# Side-chain requirements of a minibinder against FliJ

The starting design was a helical minibinder of 63 residues, modelled against a largely helical surface of the flagellar FliJ protein from Rhizoctonia solani.

Target sequence (possibly one domain of the protein): MSSIPASTPVPKGKLSTAKYADHRERELRLLQEVAEDMKRDAEAEEARLVQAEKAFLAYIEELEGTYEDDTEGVAWFRLHYDEGLIELQQALAKAEADFKAEACKYAEEMNRLRGEIHAFDVKIEEIQKEQAKKKRKRAIETMQNILGAGNSR

Starting binder sequence: MREERILEEALRLRKKMPKSQRRLLDRLMERVENGDEEEARIIYGIMEVFLAIYRRSQRKARR

The binder's second and third helices formed most of the interface. On the second, L24 and L28 lay against target Y59, while R27 and R31 paired with target D70 and E62. On the third, I46, V49, F50 and I53 gathered around target F56, and R59 and K60 reached target E87 and E83. Every structure here was computed, and every verdict on binding came from a prediction of interface quality, not from measurement.

Each candidate was compared with the running best, initially the starting design. All mutations refer to the binder.

## 1. Y54→G

Y54→G sharply reduced predicted binding. The tyrosine, on the third helix, had only grazed target W76, yet the candidate could not be placed reliably on the target. So light a contact hardly explained the loss, although glycine may also have loosened the helix by freeing its backbone.

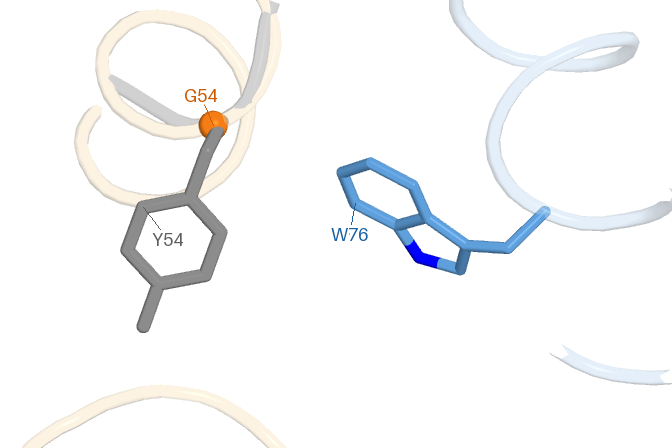
Y54→G near target W76, overlaid on the earlier pose, with the old side chain gray, the new one orange and target residues blue. The close-ups each come from a single predicted structure, whose polar contacts are dashed; the discussion ignores those that don't recur across predictions.

## 2. R23→Y/A52→E/I53→V/R59→E

With R23→Y/A52→E/I53→V/R59→E, the modelled interaction became much weaker. Binder R23 had hydrogen-bonded to the backbone of target D69, and binder A52 had rested on target L88. Valine shortened a side chain nestled among target F56, W76, F77, H80 and Y81, while glutamate at 59 reversed a charge paired with target E87. Lost packing and repulsion were both plausible causes, but could not be separated.

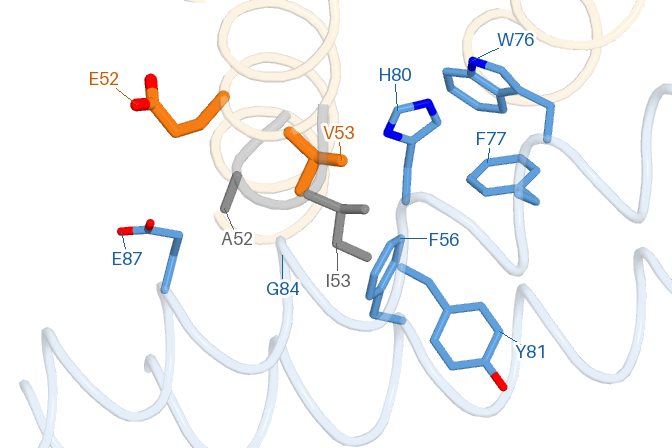
I53→V and A52→E with target F56, W76, F77, H80, Y81, G84 and E87.

## 3. L28→M

L28→M was computed to be strongly unfavorable. The leucine, on the second helix, had packed against target Y59, and its replacement left the binding mode uncertain. Methionine is also hydrophobic, but longer and unbranched, which suggested that shape mattered here.

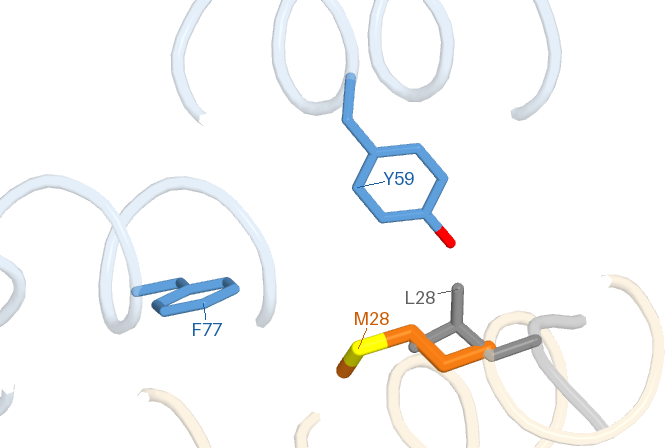
L28→M beside target Y59 and F77.

## 4. S57→A

S57→A improved predicted binding. Like the serine, the alanine lay against target W76 and H80. Nearby, binder R56 gained a salt bridge to target E83, and binder I53 lost contact with target W76. Alanine favors helices and presents no hydroxyl to these rings, either of which might have helped. This candidate became the running best.

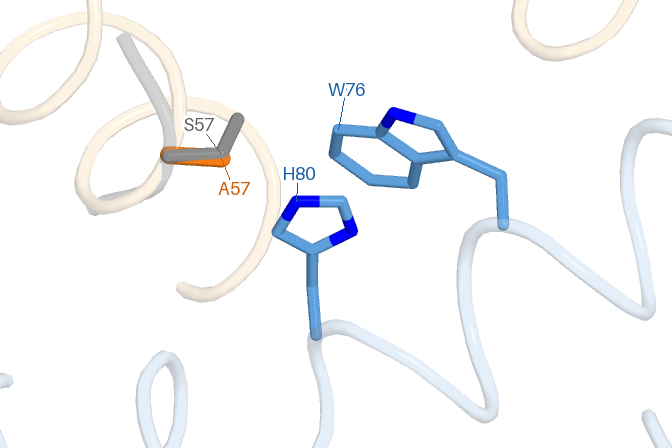
S57→A against target W76 and H80.

## 5. G45→L/F50→A/Y54→W/R56→G

The modelled interaction grew stronger with G45→L/F50→A/Y54→W/R56→G, all on the third helix. Where glycine had scarcely reached target A52, leucine packed against target R48, Q51 and A52. Tryptophan at 54 maintained contact with target W76. In contrast, alanine at 50 gave up most of the packing on target F56 and F77, and glycine at 56 surrendered the salt bridge to target E83.

Elsewhere, binder R41 gained a hydrogen bond to target Q51, and binder L24 traded packing on target D70 and G73 for Y59. The gains apparently outweighed the losses, though this comparison could credit no single mutation. All four were carried into the new running best.

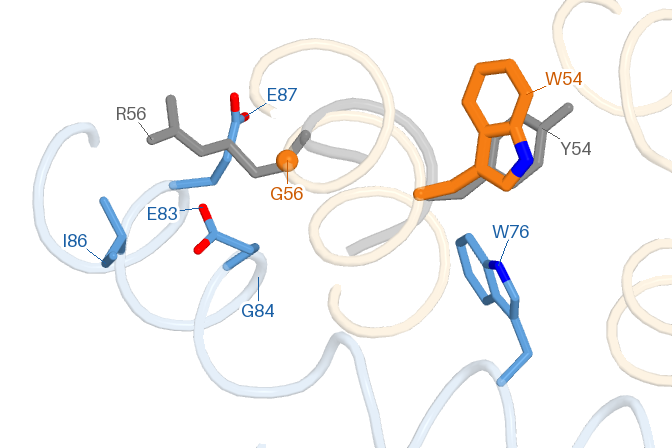
R56→G and Y54→W with target W76, E83, G84, I86 and E87.

## 6. A57→S

The reversion A57→S left predicted binding essentially unchanged. Serine met the same target residues, W76 and H80, while binder A50 and I53 gained packing on target F77 and W76, respectively. Alanine's earlier advantage thus seemed to depend on the surrounding sequence. The running best retained A57.

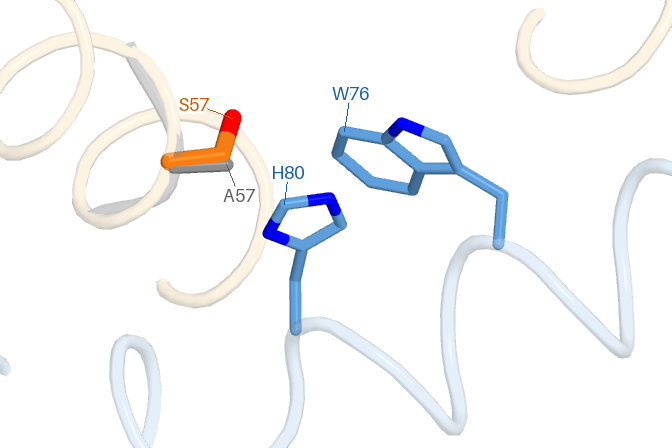
A57→S next to target W76 and H80.

## 7. L45→F/I46→V/R55→G/R59→K

Predicted binding fell steeply with L45→F/I46→V/R55→G/R59→K. Phenylalanine put a rigid ring where leucine had fitted against target R48, Q51 and A52, and valine trimmed a side chain lying on target A55, F56 and Y59. Both arginines had paired with target E87, and only position 59 kept its charge. No dependable complex emerged to show which change was responsible.

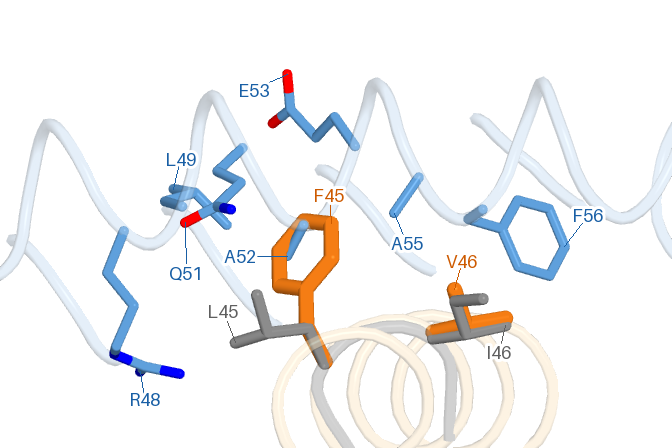
L45→F and I46→V overlaid on the earlier pose, near target R48, Q51, A52, A55 and F56.

## 8. A52→I

A52→I reduced predicted binding. The alanine had sat snugly against target G84 and L88, whereas isoleucine only brushed those residues and target E87. Its neighbor, binder I53, also lost contact with target G84. A target glycine lets helices approach closely, and the branched side chain probably held them apart.

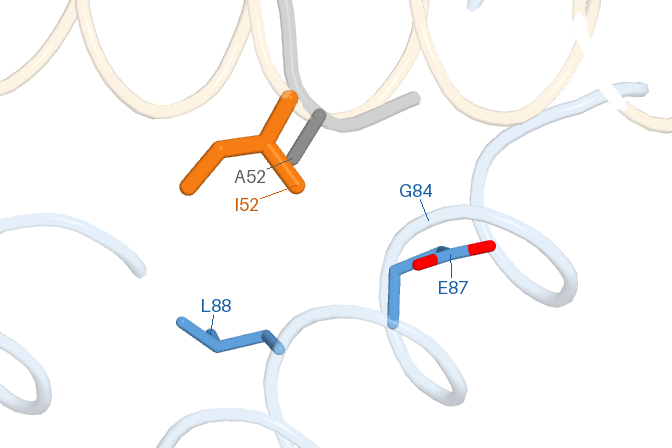
A52→I facing target G84, E87 and L88.

## 9. L45→G

Under L45→G, the modelled interaction weakened drastically. The side chain that had covered target R48, Q51 and A52 was gone, and the binder's placement became doubtful. This isolated leucine as important to the running best, presumably through packing or helix stability. The starting design had tolerated glycine here, perhaps because F50 and R56 then supplied other contacts.

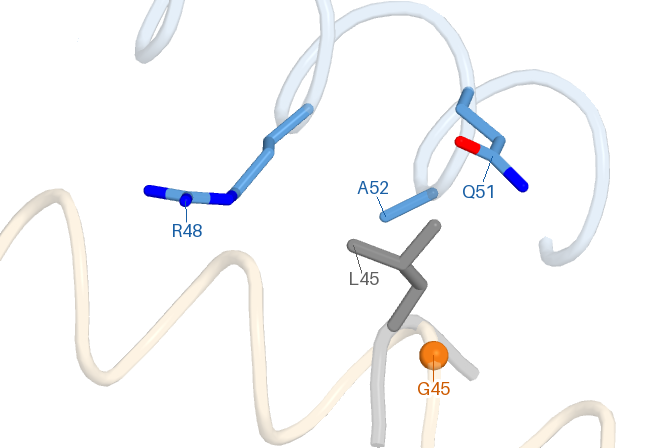
L45→G at target R48, Q51 and A52.

## 10. E48→R/I53→T/R59→E/K60→R

The combination E48→R/I53→T/R59→E/K60→R was computed to be highly unfavorable. Salt bridges from binder E48 to target R48 and from binder R59 to target E87 were exchanged for potential like-charge pairs. Threonine brought a smaller, polar group to the target's aromatic cluster, while position 60, the partner of target E83, stayed positive. The charge reversals and the threonine were likely causes, but were not tested separately.

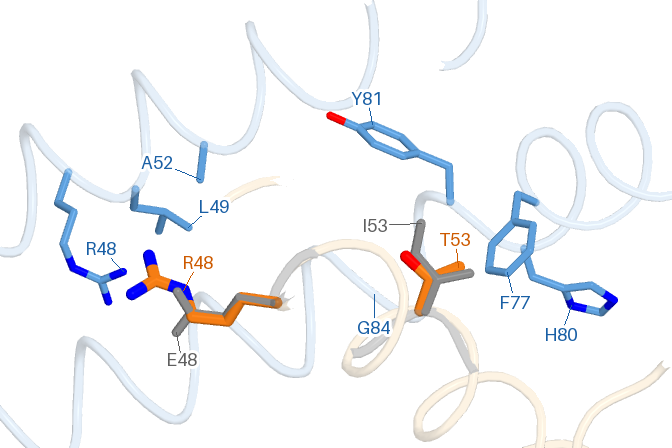
I53→T and E48→R superimposed on the earlier pose, with target R48, F77, H80, Y81 and G84.

## 11. R23→Q/L24→N/A57→L/R59→N

R23→Q/L24→N/A57→L/R59→N greatly reduced predicted binding. The arginines had formed salt bridges with target D69 and E87, which neutral amides cannot do. Asparagine at 24 was poorly suited to the leucine's hydrophobic site among target Y59, L63 and F77, and leucine at 57 may have crowded target W76 and H80. Without a trustworthy model of the complex, these remained conjectures.

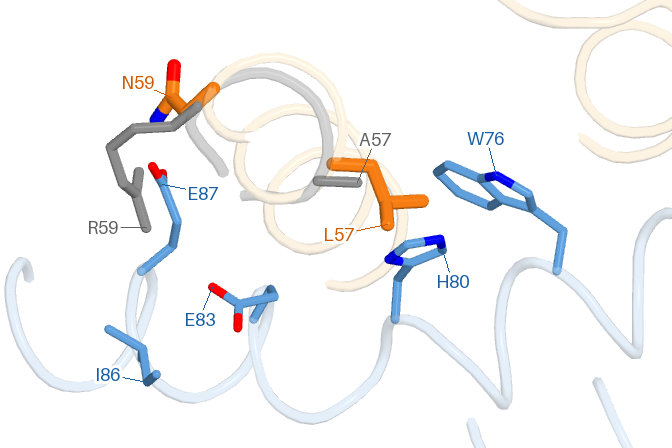
A57→L and R59→N on the earlier pose, beside target W76, H80, E83 and E87.

## 12. R23→E/R41→S/A52→T/I53→Q

A far weaker modelled interaction followed R23→E/R41→S/A52→T/I53→Q. Glutamate brought negative charge toward target D69, and serine was probably too short to keep the hydrogen bond to target Q51. Threonine added branching beside target G84 and L88, while glutamine placed a polar group among target F56, F77 and Y81. The last two echoed earlier unfavorable candidates, though their individual effects were unknown.

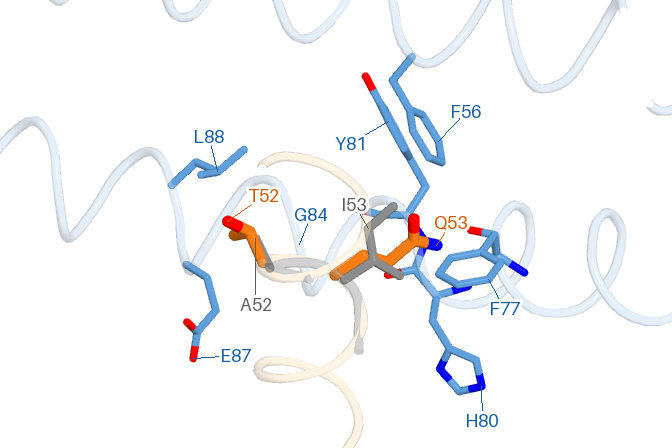
I53→Q and A52→T laid over the earlier pose, with target F56, F77, Y81, G84 and L88.

## 13. L28→Y

For L28→Y, predicted binding was severely reduced. An aromatic ring replaced the leucine resting on target Y59, and no convincing arrangement of the two chains resulted. Together with the methionine result, this pointed to a site that preferred leucine's compact, branched shape.

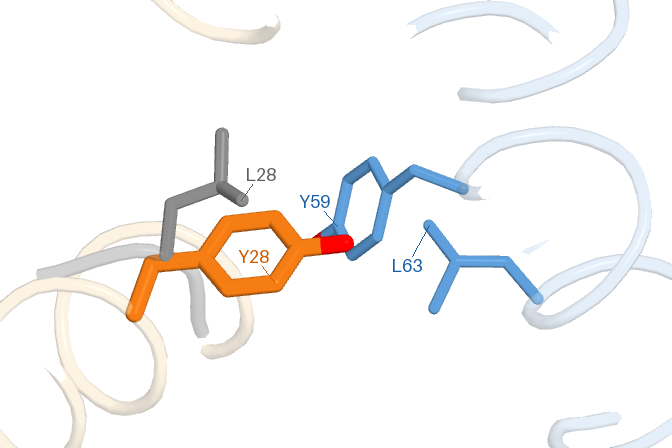
L28→Y overlaid on the earlier pose, near target Y59 and L63.

## 14. R41→Q

R41→Q was computed to be roughly neutral. The arginine, on the third helix, had hydrogen-bonded to target Q51, whereas glutamine made no persistent contact with the target. That bond therefore appeared dispensable, as exposed polar contacts competing with water often are. The running best was retained.

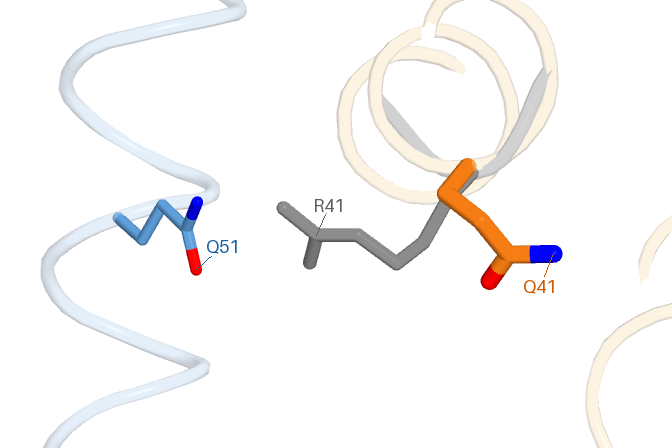
R41→Q near target Q51.

## 15. S20→A/E48→K/R55→K/R59→I

S20→A/E48→K/R55→K/R59→I made the modelled interaction much weaker. Alanine removed a hydroxyl beside target E72, and lysine at 48 set a positive charge opposite target R48. Of the two arginines paired with target E87, one became lysine and the other an uncharged isoleucine. Poorer charge complementarity was a reasonable inference, although no position was isolated.

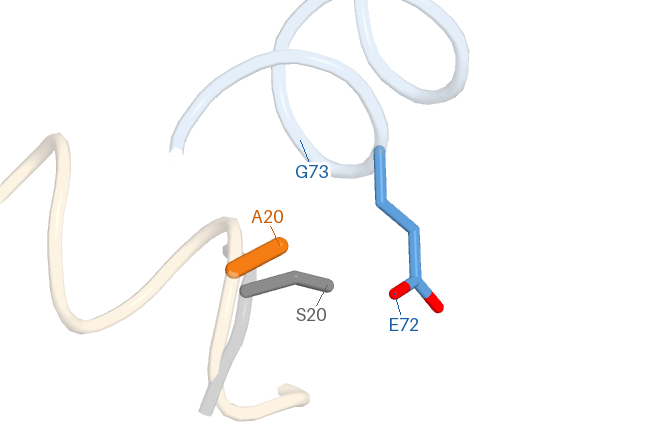
S20→A superimposed on the earlier pose, beside target E72 and G73.

## 16. R23→N

Predicted binding was about the same after R23→N. The arginine's salt bridge and backbone hydrogen bond to target D69 disappeared, and asparagine merely skimmed target D70. Binder R27 also stopped packing against D70. Despite its well-matched charge, R23 seemed to contribute little, and the running best stood.

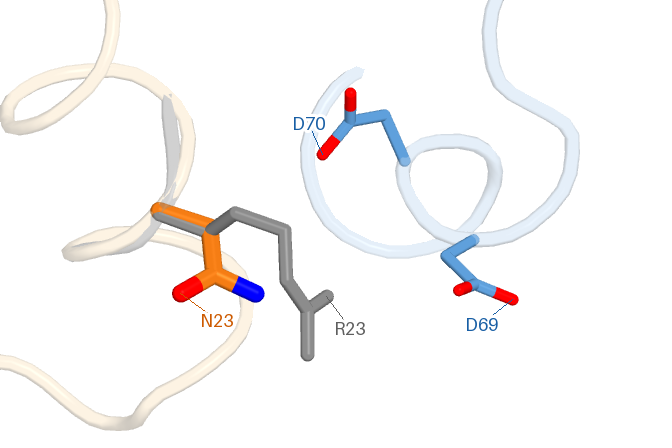
R23→N with target D69 and D70.

## 17. R23→Y

R23→Y made no appreciable difference to the modelled interaction. Tyrosine packed against target D69 without the arginine's polar bonds, and binder R31 lost its packing on target Y59. This tolerance suggested that the other mutations accounted for the loss in candidate 2, although the background sequence differed. The mutation was not carried forward.

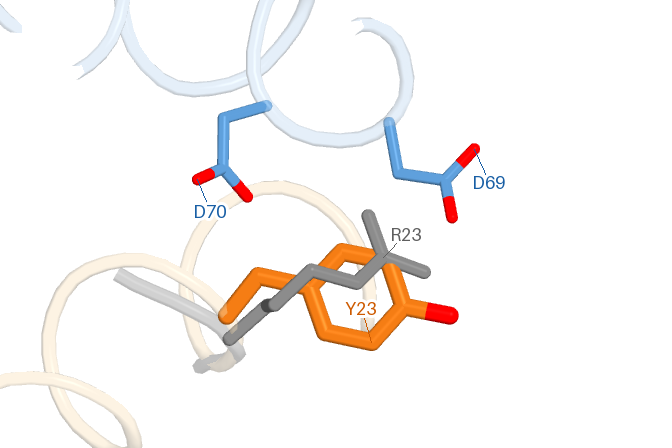
R23→Y alongside target D69 and D70.

## The resulting design and the target's preferences

The best design overall was candidate 5, which carried G45→L/F50→A/Y54→W/R56→G/S57→A. Its predicted binding was greatly improved over the start, and its interface was modelled with confidence.

Final binder sequence: MREERILEEALRLRKKMPKSQRRLLDRLMERVENGDEEEARIIYLIMEVALAIWRGAQRKARR

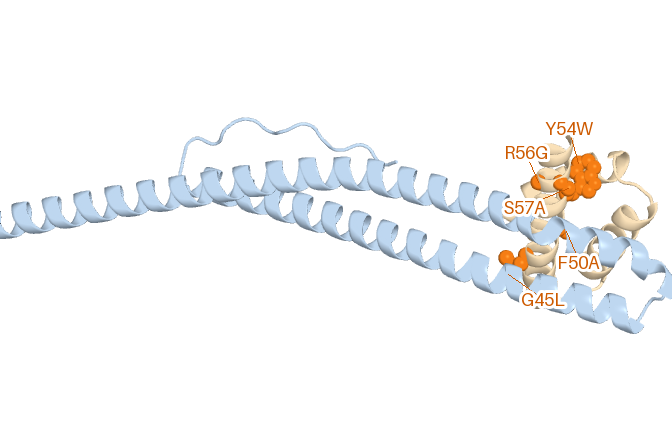
The final complex, with the target pale blue, the binder pale orange and side chains that differ from the start as orange spheres.

The predictions favored a closely fitted hydrophobic core. Single mutations gave the clearest support for binder L28 against target Y59, and for binder L45 against target R48, Q51 and A52. They also favored a small residue at binder position 52, opposite target G84 and L88, and argued against glycine at 54, where tyrosine or tryptophan met target W76. Alanine or serine suited position 57. Binder L24, I46, V49 and I53 completed the core around target F56, Y59 and F77, although none was tested alone.

Around this core, the favored design placed binder R27, R31, R55, R59 and K60 against acidic target residues, and binder E48 against target R48. Evidence for these charges came only from contacts and combined mutations, whereas binder positions 23 and 41 tolerated losing theirs. On these predictions, a binder should avoid methionine or tyrosine at 28, glycine at 45 or 54, and bulk at 52. More tentatively, it should avoid smaller or polar residues at 24 and 53, and charge reversals at 48 and 59.